The nanobody covered a largely exposed face of a SUEL-type lectin domain from Poeciliinae, the livebearing fishes. This surface consisted of short strands bearing methionine, valine, leucine and proline, bordered by loops containing glutamate and phenylalanine. All structures and effects on binding described here came from a prediction model, and none was measured.

Target sequence: SSPTIRSVVACEESMAGLVCAENEPITVISATYGRSDQTTCSNGIPDDQTKNTDCAMKTNLVVQRIRRCEGQFLCPVFVSSSVFGDPCVGTYKYLEVKYICECE

Starting nanobody: EVQLVESGGGLVQAGGSLRLFCAASGFTISNDLMAWLRQAPGKRREWVALIDNKGTAQYADSVKDRFTISRDNAKNTVSLQMNSLKPEDTAIYFCARVNESLEILWGQGTQVTVSS

The two are predicted to dock like this:
Amino acid sequence: SSPTIRSVVACEESMAGLVCAENEPITVISATYGRSDQTTCSNGIPDDQTKNTDCAMKTNLVVQRIRRCEGQFLCPVFVSSSVFGDPCVGTYKYLEVKYICECE
Amino acid sequence: EVQLVESGGGLVQAGGSLRLFCAASGFTISNDLMAWLRQAPGKRREWVALIDNKGTAQYADSVKDRFTISRDNAKNTVSLQMNSLKPEDTAIYFCARVNESLEILWGQGTQVTVSS
Repeated sequence: SSPTIRSVVACEESMAGLVCAENEPITVISATYGRSDQTTCSNGIPDDQTKNTDCAMKTNLVVQRIRRCEGQFLCPVFVSSSVFGDPCVGTYKYLEVKYICECE
Repeated sequence: EVQLVESGGGLVQAGGSLRLFCAASGFTISNDLMAWLRQAPGKRREWVALIDNKGTAQYADSVKDRFTISRDNAKNTVSLQMNSLKPEDTAIYFCARVNESLEILWGQGTQVTVSS
């Protein structure tokens, strides 16, 4: 059967954890850093910081950074504008990674 | 010396509950990704739960809604509350720390046995 696409969302200043079984290494499908809706990572965050939902990095640097996890089965990714750059100052951002775990 | 020590394992009947603890010494866990993994006899080690530095958790599908991972940075511990236990949850449970350099520190493991 087809491998299941997995998704992890991690808020600013946290670590995202990508995880597979030891014999099913990580393959990254996509990764975005910014904000595309008002509700993700919004608990306790002022509305002023969640209203901009047109907030995304315009380059593939985010995906390139996450691909360091490929071949691993357990991979933390620190989520910060210091790592990825800041596509929209003043907006509280998050990372979303989609990946698969494939048997070799 | 830097180490993780698991405790709280034991024998429990199906449908029962158990709480595992992982104590860190020689470092503080405040900024690390912490995880529980398990290895059943004759099987590969598989992840069970992750918790990030802000307390956000992820769970394997097989344990979702039954297990809860939590961290106590003041006590330098991570715990795993396991409810509605099934015989297939029988395994050695390992605590792990992953730092920003992708270095994994493993505990020695604690046995959990769920009888039918």

Residues are numbered sequentially along each chain, without an antibody numbering scheme. At the outset, the binder's CDR2 lay along target residues Glu13 to Val19, while CDR1 and CDR3 met the stretch from Phe73 to Pro76. The framework contributed salt bridges from Arg44 and Arg45 to target Glu24 and Glu22. Each design was made from the running best, initially this starting nanobody, and compared with it.

Versus the running best, Asp32Trp in CDR1 was predicted to bind worse. The aspartate had only grazed target Met15, and the indole found no lasting partner. Binder Leu33 and Asp52 lost their packing and Arg45 its salt bridge, despite some new contacts elsewhere. The large ring apparently disturbed its neighbours without burying useful surface of its own.

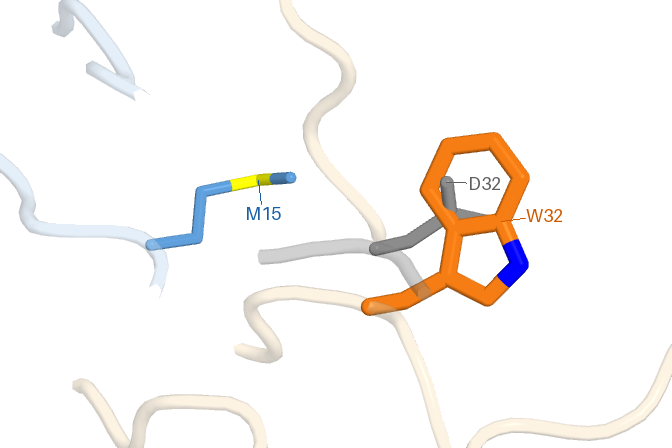
Asp32Trp beside target Met15, with the old side chain in gray, the new one in orange and target residues in blue. Dashes in these pictures mark polar contacts in a single prediction; only those that persist from model to model count as bonds in the text.

The calculation for Asn53Arg in CDR2 suggested poorer binding. Asparagine had formed a hydrogen bond with the backbone of target Met15, whereas arginine lay against target Phe78 instead. A long, charged side chain seemed ill suited to a position so close to the target strand.

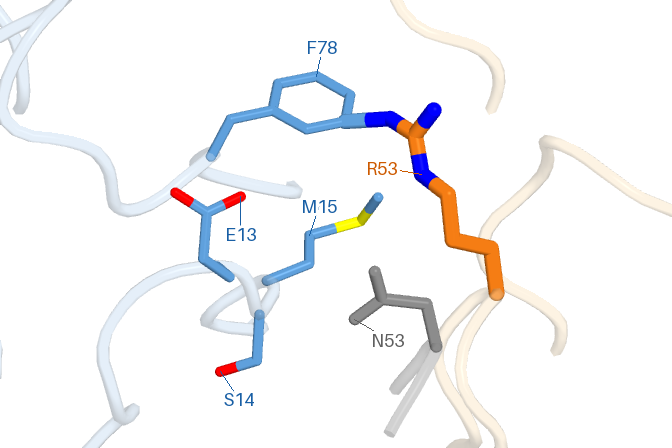
Asn53Arg with target Glu13, Ser14, Met15 and Phe78.

The design combining Leu33Gln, Leu50Thr, Lys54Arg and Val98Tyr was expected to bind far more weakly than the running best. The original residues had touched target Pro76, Gly17 and Val19, Glu13 and Ser14, and Leu74 and Pro76, respectively. Three aliphatic contacts thus became more polar or bulkier at once, but the model could not place the variant reliably, and no single substitution could be blamed.

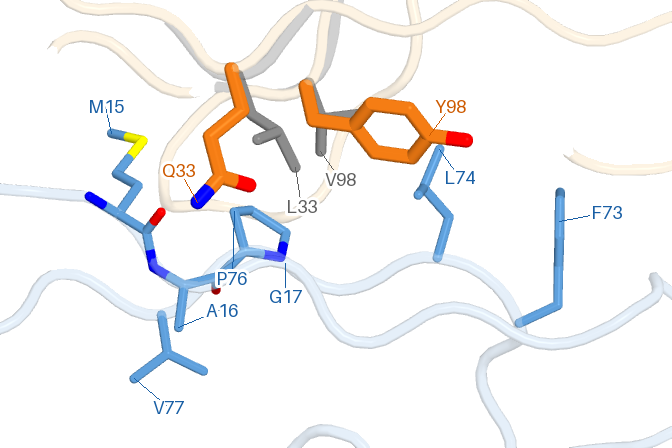
Val98Tyr and Leu33Gln, overlaid on the earlier pose, near target Met15, Gly17, Leu74 and Pro76.

The model suggested that Val98Ala in CDR3 left affinity higher than before. Alanine kept both of valine's contacts, with target Leu74 and Pro76. In addition, binder Ala35 reached Leu74, and binder Arg45 packed against target Glu22 and paired with it backbone to backbone. Removing two methyl groups may have let the surfaces settle closer together. This design became the running best.

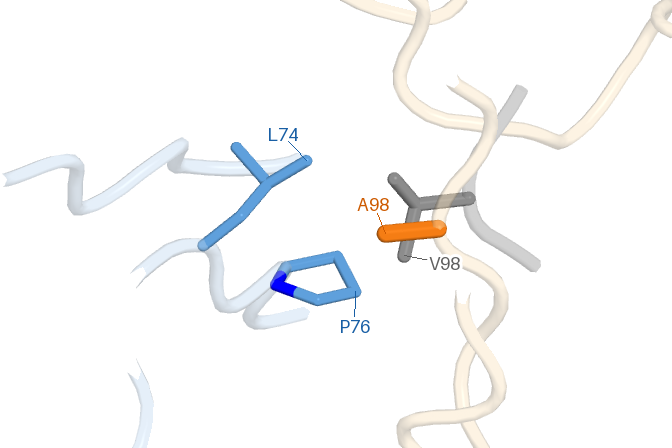
Val98Ala facing target Leu74 and Pro76.

Against this new reference, Lys54Tyr in CDR2 was computed to bind much worse. Lysine had lain across target Glu13 and Ser14, but tyrosine retained only Ser14, and the backbone pairing of binder Arg45 disappeared. A flexible, positive side chain plausibly suited the neighbourhood of the glutamate better than a rigid ring, although no salt bridge had been seen there.

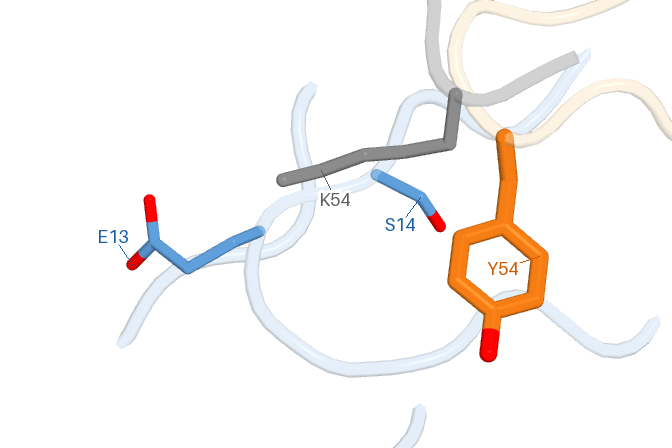
Lys54Tyr next to target Glu13 and Ser14.

Modelling Leu50Gln, also in CDR2, pointed to far poorer binding. Leucine had rested on target Val19, and with glutamine no dependable arrangement of the complex emerged. An amide pressed against valine would give up water without gaining a hydrogen-bonding partner, a likely reason why this position preferred leucine.

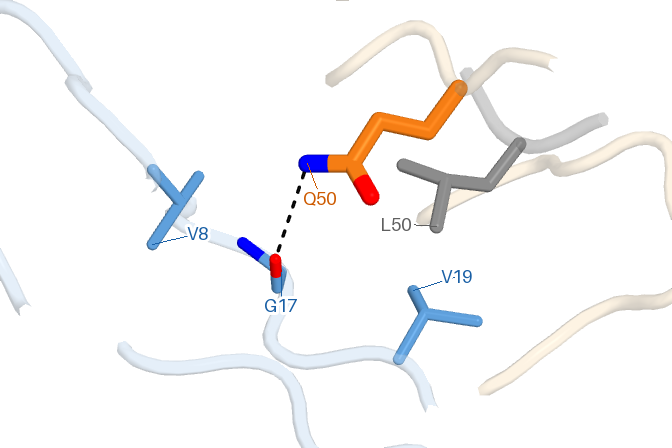
Leu50Gln with target Val8, Gly17 and Val19.

The Gln58Leu variant was forecast to show weaker binding than the running best. This CDR2 glutamine had been hydrogen-bonded to the backbone of target Gly17, a role that a hydrocarbon side chain cannot fill, and leucine made no persistent contact. Binder Ala35 and Ile104 also left target Leu74 and Phe73, while Asn53 and Glu100 gained packing. Position 58 appeared to need a polar tip.

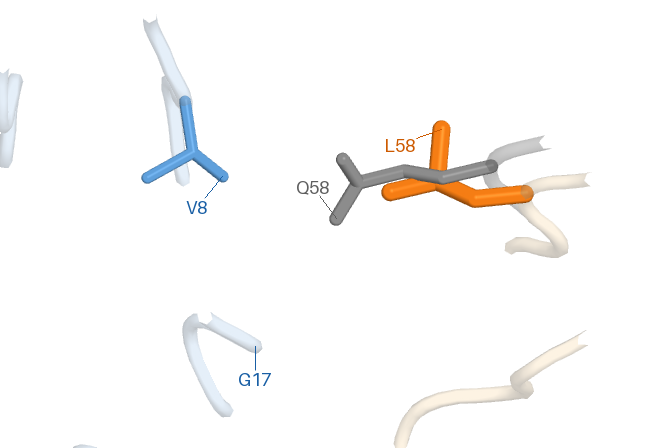
Gln58Leu near target Val8 and Gly17.

Together, Leu50Pro, Lys54Asp, Glu100Tyr and Leu102Gly left predicted affinity far lower than before. The first two replaced CDR2 residues touching target Val19, Glu13 and Ser14. In CDR3, Glu100 had bonded to target Arg68 through its backbone, and Leu102 had covered Arg68, Gln72, Cys75 and Pro76. No trustworthy complex was obtained. Proline in a strand, an acid near Glu13 and the loss of a leucine side chain were all possible liabilities, but they could not be separated.

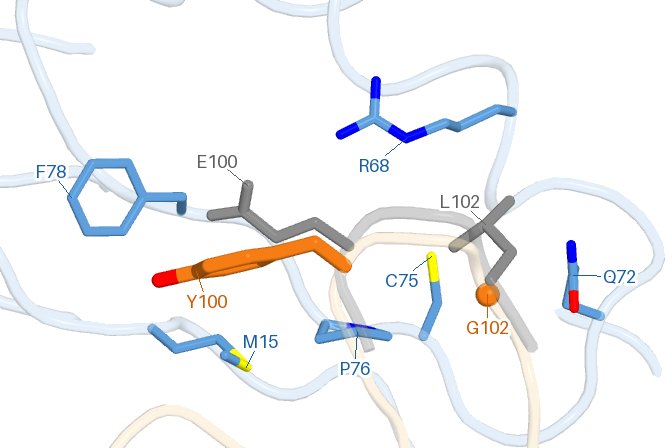
Glu100Tyr and Leu102Gly with target Arg68, Gln72, Cys75, Pro76 and Phe78.

Compared with the running best, Asp52Asn in CDR2 was predicted to bind better. Aspartate had simply packed against target Met15, while asparagine kept that contact and added a hydrogen bond to the Met15 backbone. The two are nearly identical in shape, but the amide can donate a hydrogen bond and costs less to bury, which probably explained the gain. Asn52 joined Ala98 in the running best.

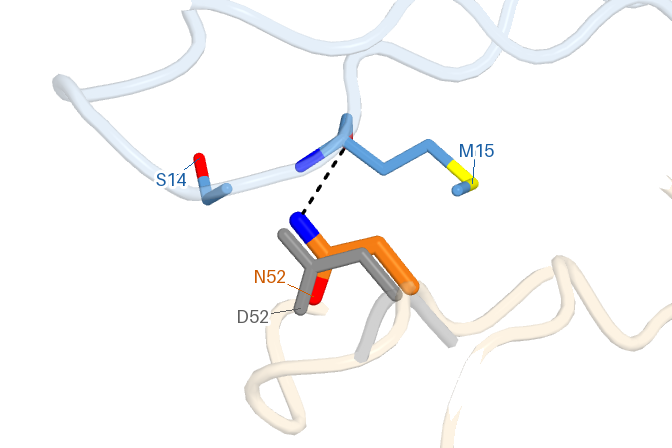
Asp52Asn beside target Ser14 and Met15.

The calculation for Gln58Arg indicated essentially unchanged binding. Arginine preserved the bond to the backbone of target Gly17, added one to Tyr99 and packed against Val8. This agreed with the need for a polar tip, yet the extra contacts brought no clear advantage, perhaps because ordering a long side chain has its own cost. The substitution was not retained at this stage.

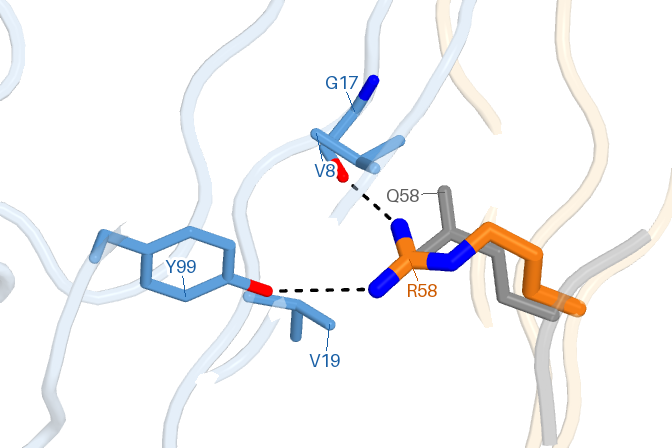
Gln58Arg with target Val8, Gly17, Val19 and Tyr99.

The Leu102Ile variant was expected to bind on par with the running best. Leucine, in this background, touched target Arg68 and Gln72, and its isomer kept both while reaching Cys75. The site seemed indifferent to where the side chain branched, and leucine stayed.

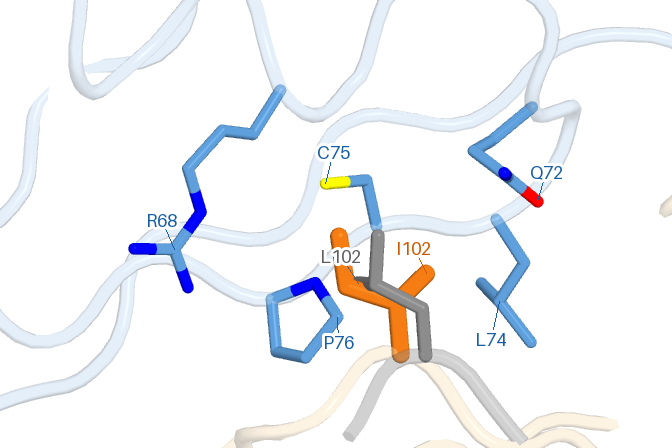
Leu102Ile among target Arg68, Gln72, Cys75 and Pro76.

The model suggested that Ala96Pro, at the base of CDR3, left affinity about where it was. Both residues only brushed target Leu74. Binder Leu50 and Leu102 picked up target Gly17 and Cys75, while Leu33 lost Leu74. The ring was evidently tolerated but offered nothing, and it was not carried forward.

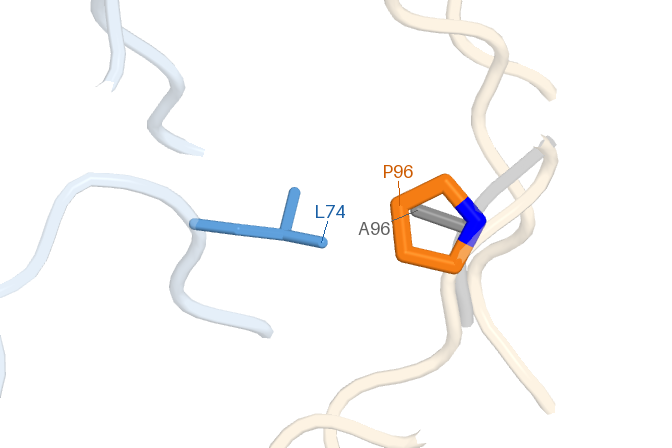
Ala96Pro near target Leu74.

Versus the running best, Asn99Trp in CDR3 was computed to bind about equally well. Tryptophan made no more of target Pro76 than the glancing contact asparagine had made. Binder Lys54 regained target Glu13, whereas Leu33, Arg44 and Leu102 each shed a contact. The added bulk presumably pointed away from the interface, and asparagine was kept.

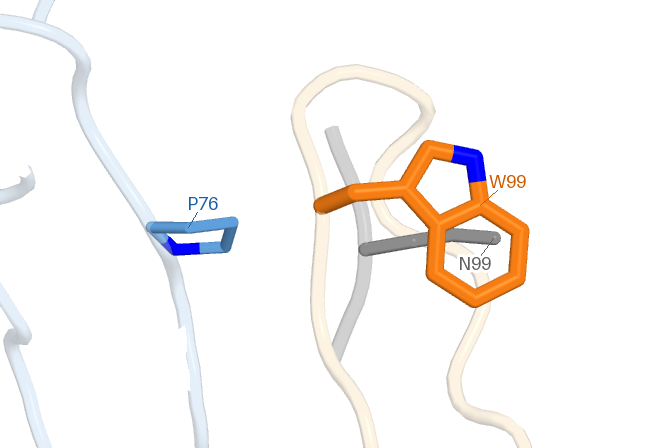
Asn99Trp near target Pro76.

Modelling Leu33Glu, Asn52Phe, Ala98Arg and Leu102Phe together suggested much poorer binding. Leu33 and Ala98 had shared target Leu74 and Pro76, Asn52 had bonded to Met15, and Leu102 had touched Arg68 and Gln72. The variant's position on the target was too uncertain to interpret. Placing charges on a nonpolar patch and removing a useful amide were both plausible causes, although neither was isolated.

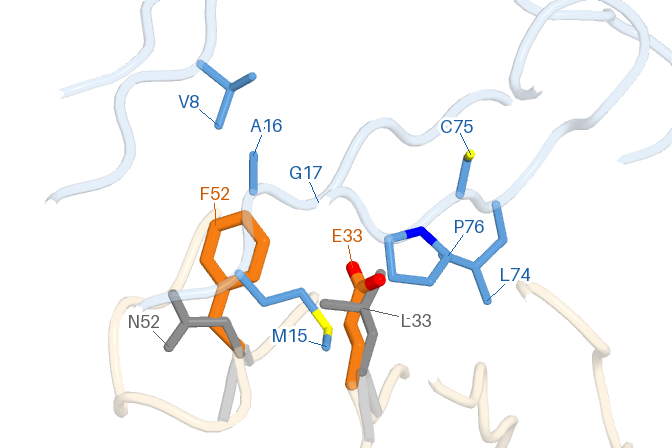
Asn52Phe and Leu33Glu, overlaid on the earlier pose, near target Met15, Gly17, Leu74 and Pro76.

The Leu102Gln variant was forecast to show binding similar to that of the running best. In place of leucine's packing on target Arg68 and Gln72, glutamine bonded to the backbones of target Arg65 and Pro76 and lay against the proline. Binder Glu100 lost its bond to Arg68, Ile104 left target Phe73, and Arg45 traded its salt bridge for a backbone hydrogen bond. Polar and nonpolar contacts appeared roughly interchangeable here, and the running best was unchanged.

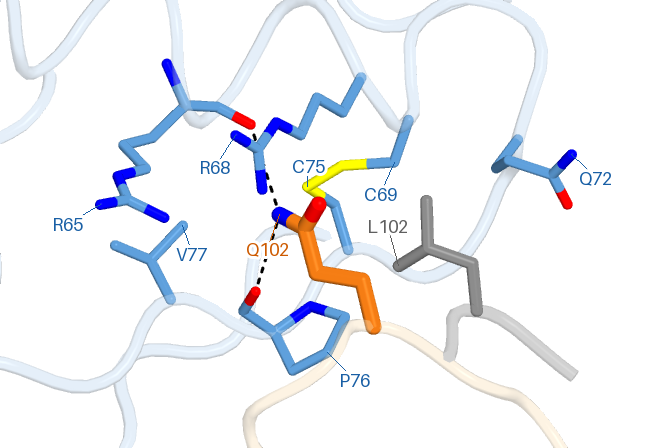
Leu102Gln with target Arg65, Arg68, Gln72 and Pro76.

According to the model, Leu33Gln, Ala35Thr, Leu50Phe and Leu102Tyr jointly left affinity far lower than before. Gln33 gave up leucine's packing on target Leu74 and Pro76, touching Met15 and bonding to the Gly17 backbone instead. Thr35 firmed up a marginal contact with Leu74, Phe50 added Gly17 to Val19, and Tyr102 added Cys75 to Arg68 and Gln72, although binder Glu100 lost its hydrogen bond. These contacts did not readily account for so large a decline. Uncovering the nonpolar patch was one possibility, and crowding by larger side chains another.

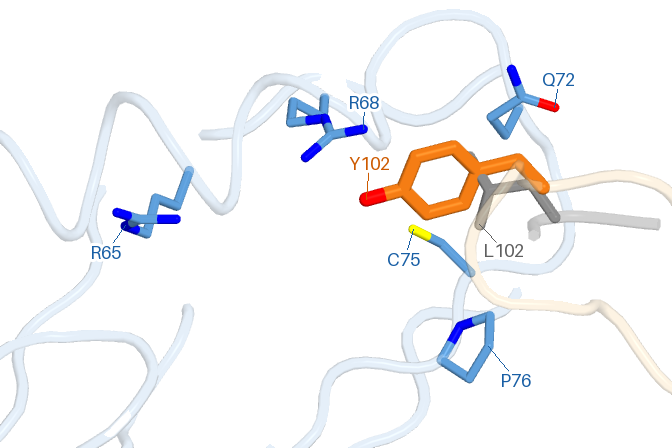
Leu102Tyr with target Arg65, Arg68, Gln72, Cys75 and Pro76.

Relative to the running best, Asn53Pro was predicted to bind about as well. Proline replaced the hydrogen bond to target Met15 with packing on the same residue, and binder Leu33 also reached Met15. That bond was therefore dispensable in this background, so the earlier result with arginine more likely reflected size or charge. Asparagine remained.

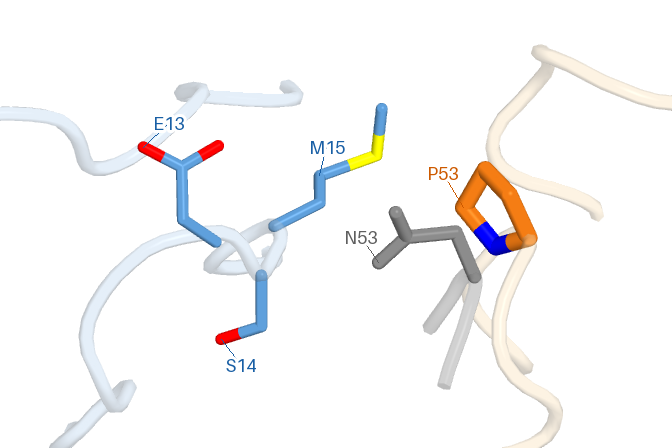
Asn53Pro beside target Glu13, Ser14 and Met15.

The calculation for Gln58Arg, Ser101Asn, Leu102Asn and Ile104Lys in combination suggested better binding. Arg58 again added target Val8 and Tyr99 to the Gly17 bond, and Asn101, like serine, scarcely reached target Arg68. Asn102 exchanged leucine's packing for a hydrogen bond to target Gln72. Lys104 left the Phe73 contact made by isoleucine, bonding to Gln72 and the Leu74 backbone and packing along Leu74. Binder Leu33 and Ala98 lost Leu74, while Arg44 and Arg45 gained contacts around target Glu22. Since Gln58Arg alone had been neutral, the polar network in CDR3 was an attractive explanation, but no single substitution could be credited. All four entered the running best.

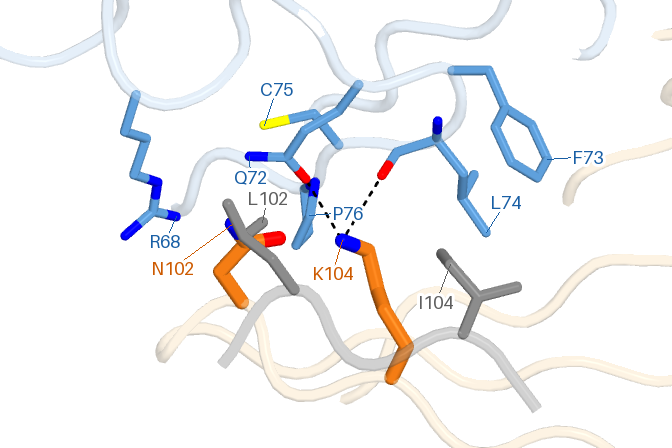
Leu102Asn and Ile104Lys with target Arg68, Gln72, Phe73 and Leu74.

This design was the best overall, carrying Asp52Asn, Gln58Arg, Val98Ala, Ser101Asn, Leu102Asn and Ile104Lys. It was predicted to bind far better than the starting nanobody, although the modelled interface was only moderately certain.

Final nanobody: EVQLVESGGGLVQAGGSLRLFCAASGFTISNDLMAWLRQAPGKRREWVALINNKGTARYADSVKDRFTISRDNAKNTVSLQMNSLKPEDTAIYFCARANENNEKLWGQGTQVTVSS

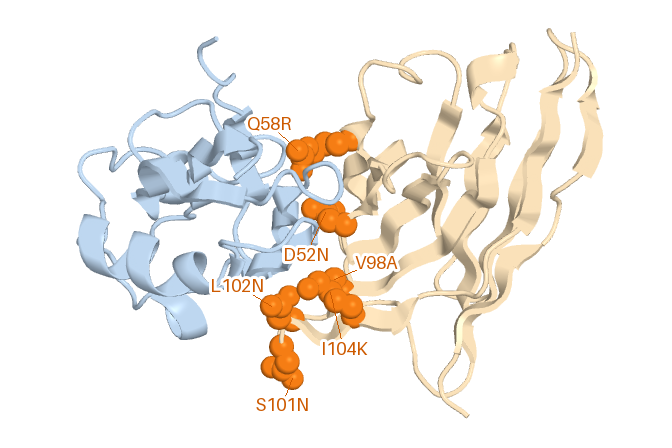
The whole final complex, with the target in pale blue, the binder in pale orange and side chains that differ from the start as orange spheres.

The predictions favored a binder that read the target's Glu13 to Val19 strand with well-matched CDR2 side chains: a neutral amide at 52 for the Met15 backbone, a compact residue at 53, lysine at 54 beside Glu13, and glutamine or arginine at 58 for the Gly17 backbone. Leucine at binder position 50 covered target Val19, together with Trp47. Over target Pro76, they favored a small residue at binder position 98, with leucine retained at 33. Binder position 102 accepted aliphatic or amide side chains, and Asn102 with Lys104 suited the polar edge at target Gln72, at least in combination. The framework completed the interface, with Leu37 and Trp106 on target Phe73 and Arg44 and Arg45 against the acidic loop. The changes to avoid were large aromatic rings at binder positions 32 and 54, arginine at 53, glutamine at 50, leucine at 58, and several simultaneous polar or bulky replacements over the nonpolar patches.